Biochemist: This site on a macro domain-containing protein is awkward. Lysines and arginines (K31, K44, K56, K85, R81, R121) surround two exposed aromatics, Y82 and F83, with apolar spots such as L119 and M59 close by and a few acids, D26 and E53, mixed in. A binder has to answer the positive charge and still cover the greasy patches. The starting point is an antibody Fv, numbered sequentially along each chain.
Target sequence: MKYKEEVKDLFSVSEDYYFAHCISADFGMGKGIVVEFNKRFDMKHILQRKYPEYAKHFMDCKISGDCILEGRVLNLITKERYFHKPTLAAMKAALQKMKEICERESIYKIAMPTIGAGLDRLKWEDVATQIKNVFEDTEIEILVCKLK
Starting heavy and light chains: VH: EVQLQESGPSLVKPSQTLSLTCSVTGDSVTDEFWSWIRKFPGNKLEYMGYIDRDGDTLYHPSLKSRISITRDTSKNQYYLQLNSVTTEDTATYYCARIPLDYWGQGTSVTVSS VL: DIVLTQSPATLSVTPGDSVSLSCRASQSVINELHWYQQKSHESPRLLIKYVDELNSGIPSRFSGSGSGTDFTLSINSVETEDFGMYFCQQPDEGDQTFGGGTKLEIK

Modelled complex:
């Protein structure tokens, strides 16, 4: 795998990149960078229409973490509700699902923000380590776009 | 165990700013999402907005131009400001923790000249 | 905004009756649905969270069901303390809305 962190506008990356970001199973996208994903890709509406009962399914089946590919966006599902905090175990489970999707769909270039930091209260160093470990044996390029 | 208590004026004149305080015990304002809700005469409930763990806010679109929610982490309190009130803002105001599992007792506010 | 329509507006029953209160959403709700009770001169009290999960301290005679756009609050054998207003609420992050309420009153 190739791993880079740059101070860069996430949405300025070339069109051969797929995006990854974290969301909750309830598809809450009212704040943070997910607002831009929703604005640019109509992501909340599309996910709500395709998966109208996803939050209940996620809870009832006790899913620890998941990933949904829609268009160019890999939606990492790391928590049940928008007001919850994910665990590192949930992040790892979501990243593993993302890896499986990328291998199946022949996705080799992923751009993401510093997922799991801030409101989710995960330490970036821990999340970055998980990303490197999960993708270590792949041909995938990971570009982390940081804000200044 | 979590308790919320609203405080503020019961009477506000039209065009003034309504300012309310929510005092929280048994939980920290930095650990959860905290909201304001109001009940109009006639029993209609309206969700107003929240402040998150980082102090960032999300407001109901109908109020976005007039509402401000802030906090003071040292006092474990959060606040509602509603600008340019009219008689239509007469209501009982509640603070509540998301997912609205704990509510304050409510404070009645009348907007009248 | 998602509109929640509750029916009936008023439900008159005798203690011991079993009842169902309806809440219909104008579009599918993703963030499950909550139910609240409000008695006269009290604040709302959370009864059912996430469609069917009983909140702590709520008697087991209360239950919730439904999915998509149609949701039901059921009370098995209504007791005298159950009379009051009942509201459904869809808890979507920025556009949370409440139903118009059902008044449960003694017949």
């Amino acid at each position: 795998m190739k791993y880079k962190e740059e101070v860069k506008d996430l949405f300025s990356v070339s069109e051969d990149y797929y995006f990854a970001h974290c969301i909750s199973a309830d598809f809450g996208m009212g704040k943070g960078i997910v607002v831009e994903f929703n604005k640019r890709f109509d992501m909340k509406h599309i996910l709500q229409r395709k998966y109208p009962e996803y939050a209940k399914h996620f809870m009832d089946c006790k899913i620890s973490g998941d990933c949904i590919l829609e268009g160019r966006v890999l939606n990492l599902i790391t928590k049940e509700r928008y007001f919850h905090k994910p665990t590192l175990a949930a992040m790892k489970a979501a990243l593993q699902k993302m890896k499986e999707i990328c291998e199946r769909e022949s996705i080799y270039k992923i751009a993401m923000p510093t997922i799991g930091a801030g409101l989710d209260r995960l330490k970036w160093e821990d999340v970055a380590t998980q990303i490197k470990n999960v993708f270590e044996d792949t041909e995938i390029e990971i570009l982390v776009c940081k804000l200044k | 165990e979590v308790q919320l208590q609203e405080s503020g004026p019961s009477l506000v004149k039209p065009s003034q700013t309504l300012s309310l305080t929510c005092s929280v015990t048994g939980d920290s304002v930095t650990d959860e999402f905290w909201s304001w809700i109001r009940k109009f005469p006639g029993n209609k409930l309206e969700y107003m907005g929240y402040i998150d763990r980082d102090g960032d806010t999300l407001y109901h679109p109908s109020l976005k131009s007039r509402i401000s929610i802030t906090r003071d982490t040292s006092k474990n309190q959060y606040y509602l400001q509603l600008n340019s009130v009219t008689t239509e803002d007469t209501a009982t105001y509640y603070c509540a923790r998301i997912p609205l599992d704990y509510w304050g007792q409510g404070t009645s506010v009348t907007v009248s000249s | 905004d998602i509109v929640l329509t509750q029916s009936p507006a008023t439900l008159s029953v005798t203690p011991g009756d079993s009842v169902s209160l309806s809440c219909r959403a104008s579009q599918s709700v993703i963030n499950e649905l909550h139910w609240y009770q409000q008695k006269s001169h009290e604040s709302p009290r959370l009864l059912i969270k996430y469609v069917d999960e009983l909140n702590s301290g709520i008697p087991s005679r209360f239950s919730g069901s439904g999915s998509g756009t149609d949701f039901t609050l059921s009370i098995n054998s209504v007791e005298t303390e159950d009379f009051g207003m009942y509201f459904c609420q869809q808890p979507d992050e920025g556009d949370q809305t409440f139903g118009g309420g059902t008044k449960l009153e003694i017949k």
Everything we discuss is computed, not measured: both the structures and the effect of each change are read from a structure prediction model's view of the interface. Start with heavy Y50Q/D56W. In the reference, heavy Y50 lies against target K31 and Y82, while heavy D56 only grazes K31. The variant and the reference bind about equally, true or false?

Structural biologist: False; the variant is predicted to bind worse, so the reference stays. Heavy Q50 keeps only a light touch on Y82, whereas W56 now lies against K31. Heavy L58 also loses its contact with K31, and light E93 its contact with G28. A likely reason is that glutamine offers Y82 no aromatic partner, but the two replacements came together and can't be judged separately.

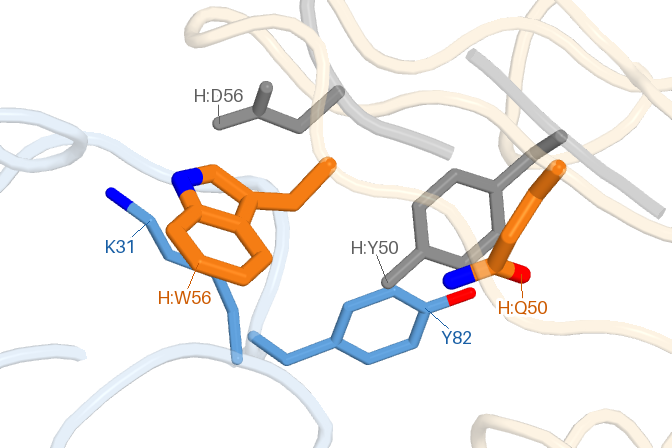
Heavy Y50Q/D56W, with the old side chains in gray, the new ones in orange, and target residues K31 and Y82 in blue. Only one of the repeated predictions is pictured each time, with dashes for its possible hydrogen bonds; the text follows the consensus of the predictions, so the two can differ.

Biochemist: Now heavy D54V with light E32W. Heavy D54 forms a salt bridge with target R121, hydrogen-bonds to the backbone of L119 and packs against it. Light E32 pairs with R81 and lies along K56. Please excuse the basic question, but what does this pair do to affinity for the target?

Structural biologist: It is predicted to raise it, so V54 and W32 both enter the reference. Heavy V54 still covers L119, and light W32 reaches D26, A55 and R81. The lost charge pairing at R121 is made up by a neighbor, as heavy D31 now forms a salt bridge there. That may be why the acid at 54 is dispensable, though the gain belongs to the pair and not to either replacement alone.

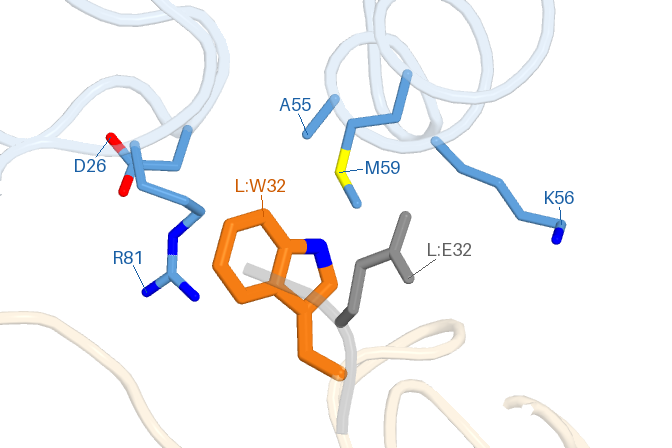
Light E32W, drawn with target residues D26, A55, K56, M59 and R81.

Biochemist: Stay at that light-chain position and try W32L. The tryptophan rests on target D26, A55 and R81. Is the variant a stronger or weaker binder than the reference?

Structural biologist: Stronger, by prediction, so L32 replaces W32 in the reference. Oddly, the leucine makes lighter contact, just brushing D26, M59 and R81. The contacts therefore don't explain the gain. One possibility is that tryptophan is bulkier than this spot needs.

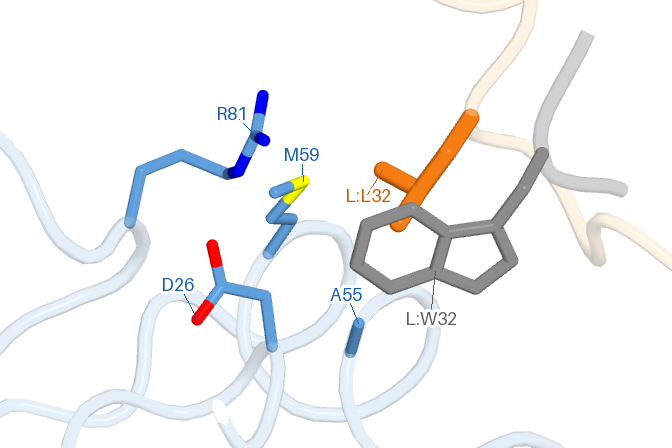
Light W32L, drawn with target residues D26, A55, M59 and R81.

Biochemist: Next door is light I30, which packs against target E53. Take I30G, which removes the side chain altogether. Is the interaction with the target likely to be reinforced?

Structural biologist: No, it is likely left as is; the predicted binding is about the same, and I30 stays. G30 has only faint contact with P52 and E53, while light L32 now settles on D26. The isoleucine side chain probably contributes little here, as an apolar group set against a charged glutamate.

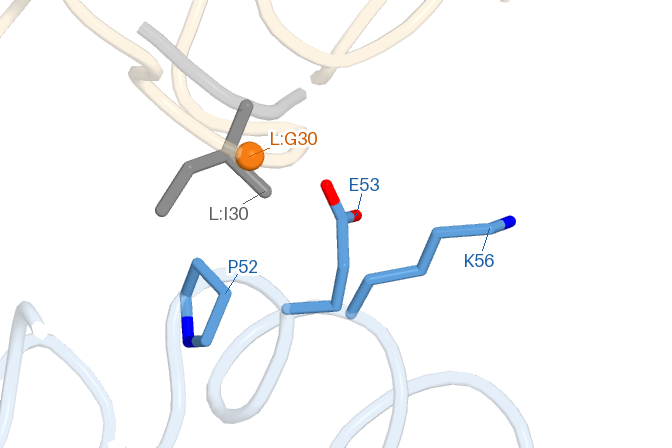
Light I30G, drawn with target residues P52, E53 and K56.

Biochemist: Back to the heavy chain for D52M. Heavy D52 forms a salt bridge with target K31 and also packs against K31 and L119. If this variant were made, would it lose grip on the target?

Structural biologist: Yes, its grip is expected to loosen, and by a lot. The model no longer settles on a reliable placement, so there are no new contacts worth reading. The likely reason is charge: methionine can cover apolar surface but cannot pair with K31. The reference keeps D52.

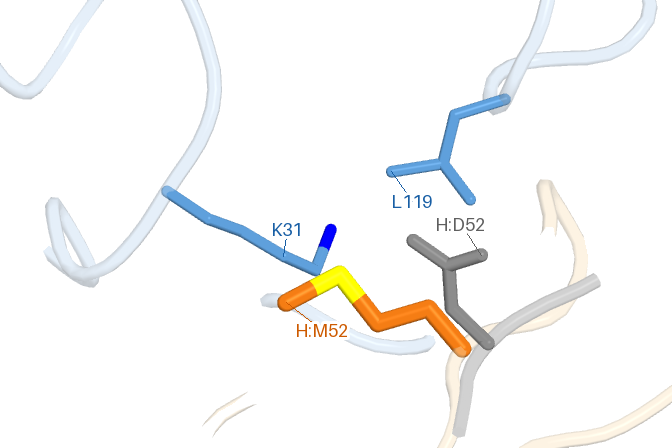
Heavy D52M, laid onto the earlier design's pose, drawn with target residues K31 and L119.

Biochemist: Consider heavy L58M together with light I30L. Heavy L58 packs on target G30 and K31, and light I30 on E53. Could you be kind and say whether the binder then attaches to the target better than before?

Structural biologist: No, it is predicted to attach less well, and the reference is unchanged. Heavy M58 keeps both of its neighbors, G30 and K31, while light L30 shifts from E53 to P52. Nothing in those contacts accounts for the loss, and with two replacements at once I can't say which one is responsible.

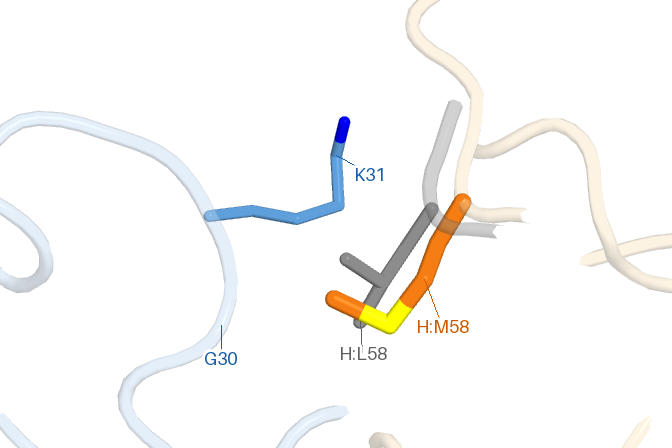
Heavy L58M, drawn with target residues G30 and K31.

Biochemist: Light Q96 hydrogen-bonds to target Y82. Replace it with an aromatic, Q96F. The variant and the reference bind about equally, true or false?

Structural biologist: False; the variant is predicted to bind far worse. F96 does pack against Y82, but it has no polar group with which to replace the hydrogen bond. Losing that bond is the likeliest cause, and the added ring contact evidently doesn't compensate. Q96 stays.

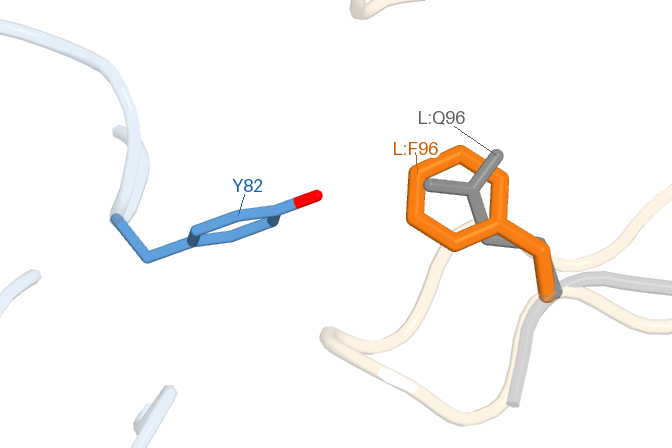
Light Q96F, drawn with target residue Y82.

Biochemist: In the third heavy-chain loop, P99 sits against target F83. What does P99A do to affinity?

Structural biologist: It is predicted to raise it, and A99 joins the reference. The alanine still touches F83. Around it, heavy I98 now reaches Y82 as well, and light I30 and L32 both pack on D26, though heavy D52 no longer packs on K31. Alanine is smaller and less rigid than proline, which may let the loop settle more closely.

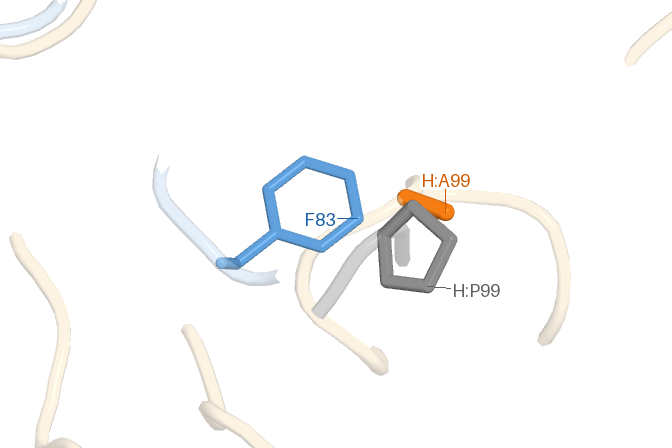
Heavy P99A, drawn with target residue F83.

Biochemist: Light Y50 packs on target M59 and R81, and its backbone hydrogen-bonds to K56. With Y50R, is the variant stronger or weaker than the reference?

Structural biologist: Neither; it is predicted to be about on par, so Y50 remains. R50 holds on to M59 and forms a salt bridge with D60, but gives up R81 and the backbone bond to K56. Nearby, light N31 hydrogen-bonds to E53. The new charge pair probably offsets what the tyrosine supplied.

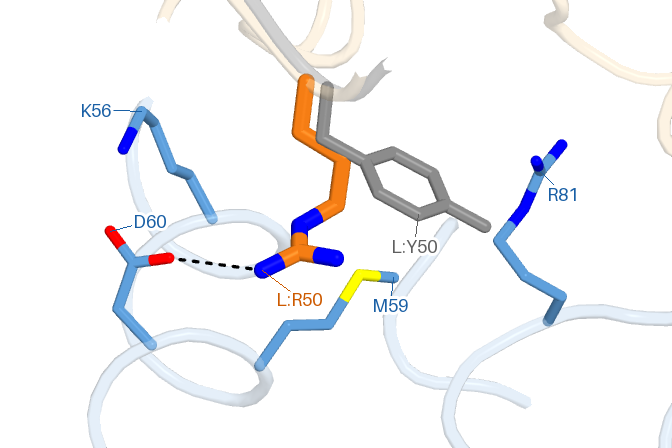
Light Y50R, drawn with target residues K56, M59, D60 and R81.

Biochemist: Now heavy F33I/A99M. Heavy F33 spans target Y82, F83 and L119, and heavy A99 touches F83. Is the interaction likely to be reinforced?

Structural biologist: No, it is likely undermined; the prediction is worse binding, and the reference stands. I33 keeps only F83, and M99 touches F83 too. Heavy D31 also loses its salt bridge with R121. Swapping a broad aromatic ring for a smaller aliphatic group probably hurts, but M99 came along with it and may share the blame.

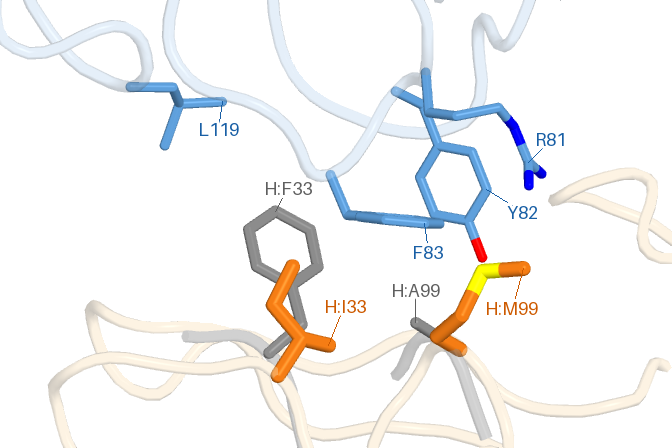
Heavy F33I/A99M, drawn with target residues R81, Y82, F83 and L119.

Biochemist: Then take heavy F33Y alone, with the same three target neighbors, Y82, F83 and L119, at stake. If it were made, would it lose grip on the target?

Structural biologist: No, its grip is expected to stay the same, and F33 is retained. Y33 still packs on Y82 and F83, though not on L119, and heavy D56 picks up a salt bridge with K31. Keeping the aromatic ring is probably what matters, with the extra hydroxyl bringing no clear benefit.

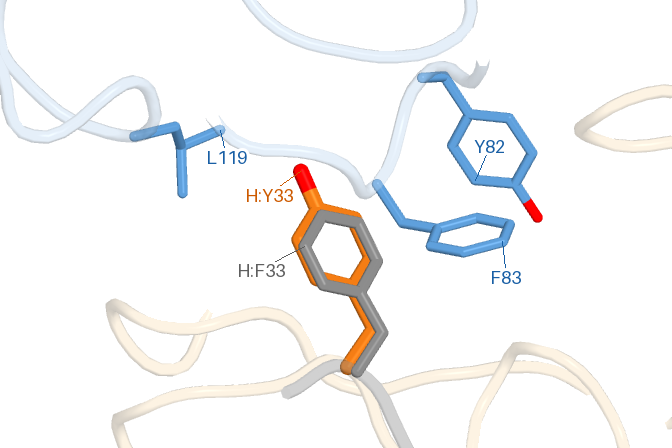
Heavy F33Y, drawn with target residues Y82, F83 and L119.

Biochemist: Heavy D56 itself barely meets target K31 in the reference. After D56P, does the binder attach better than before?

Structural biologist: No, it is predicted to attach much less well. P56 has no lasting contact with the target, and the whole pose moves. Heavy D31 loses R121, and both F33 and D52 lose L119. Proline restricts the backbone, so the harm may come from a reshaped loop more than from the missing acid. D56 stays.

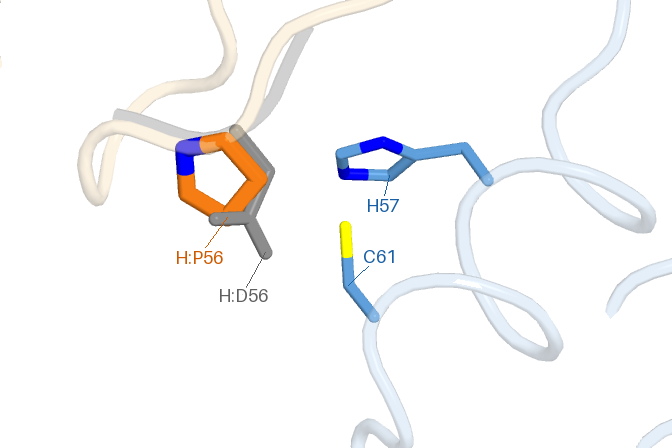
Heavy D56P, with the old binder laid onto the new pose, drawn with target residues H57 and C61.

Biochemist: On the light chain, try N31K/P91V. N31 has slight contact with target P52, E53 and K56. P91 packs on R81, and its backbone hydrogen-bonds there. The variant and the reference bind about equally, true or false?

Structural biologist: False; the variant is predicted to bind worse, and neither replacement is kept. K31 does gain a salt bridge with E53, and V91 keeps the backbone bond to R81 but not the packing. Meanwhile light I30 lets go of D26 and Q48, and L32 of M59. Another positive charge on a largely basic surface may cost more than one salt bridge returns, but the pair can't be untangled.

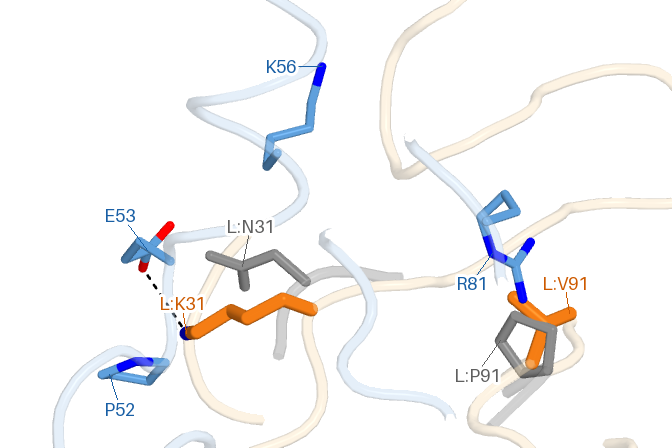
Light N31K/P91V, drawn with target residues P52, E53, K56 and R81.

Biochemist: Light L32 now packs on target D26, A55 and M59. What does L32K do to affinity?

Structural biologist: It is predicted to reduce it sharply, and again the model finds no placement it trusts. Lysine is a poor match for A55 and M59 and brings positive charge close to K56 and R81, which probably outweighs any attraction to D26. L32 stays.

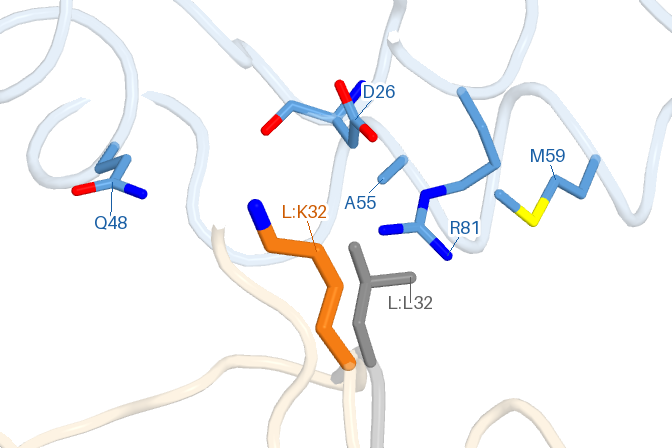
Light L32K, laid onto the earlier design's pose, drawn with target residues D26, Q48, A55, M59 and R81.

Biochemist: So which design comes out on top?

Structural biologist: The reference as it now stands: the starting antibody with heavy D54V and P99A and light E32L. It is predicted to bind far better than the start, with a confidently modelled interface.
Final heavy and light chains: VH: EVQLQESGPSLVKPSQTLSLTCSVTGDSVTDEFWSWIRKFPGNKLEYMGYIDRVGDTLYHPSLKSRISITRDTSKNQYYLQLNSVTTEDTATYYCARIALDYWGQGTSVTVSS VL: DIVLTQSPATLSVTPGDSVSLSCRASQSVINLLHWYQQKSHESPRLLIKYVDELNSGIPSRFSGSGSGTDFTLSINSVETEDFGMYFCQQPDEGDQTFGGGTKLEIK

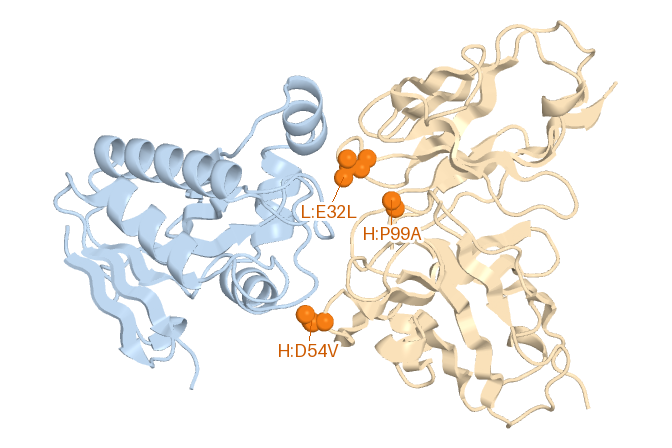
The whole final complex, with the target in pale blue, the binder in pale orange, and the side chains that differ from the start as orange spheres.

Biochemist: What does this target want from a binder, then?

Structural biologist: The predictions favor a few well-placed acids around an apolar and aromatic core. Heavy 52 should stay aspartate, to pair with K31. Heavy D31 answers R121, which lets heavy 54 be a small apolar residue over L119, although V54 was only tested alongside a change at light 32. Heavy 33 wants an aromatic ring against Y82 and F83; phenylalanine and tyrosine do equally well. Heavy 99 favors alanine over proline beside F83.

On the light chain, position 32 favors leucine: tryptophan is weaker and lysine far worse. Position 96 needs glutamine's hydrogen bond to Y82, which phenylalanine cannot supply. Positions 30 and 50 are more forgiving, since I30G and Y50R each change little. Light D52, D92 and E93 also meet K56, K44 and the loop at M29 and G30, but they were never varied, so their importance is only suggested by the contacts.

As for what to avoid, keep proline out of heavy 56 and lysine out of light 32. Be wary, too, of losing the tyrosine at heavy 50 or adding a lysine at light 31, though each of those was seen only in a losing pair.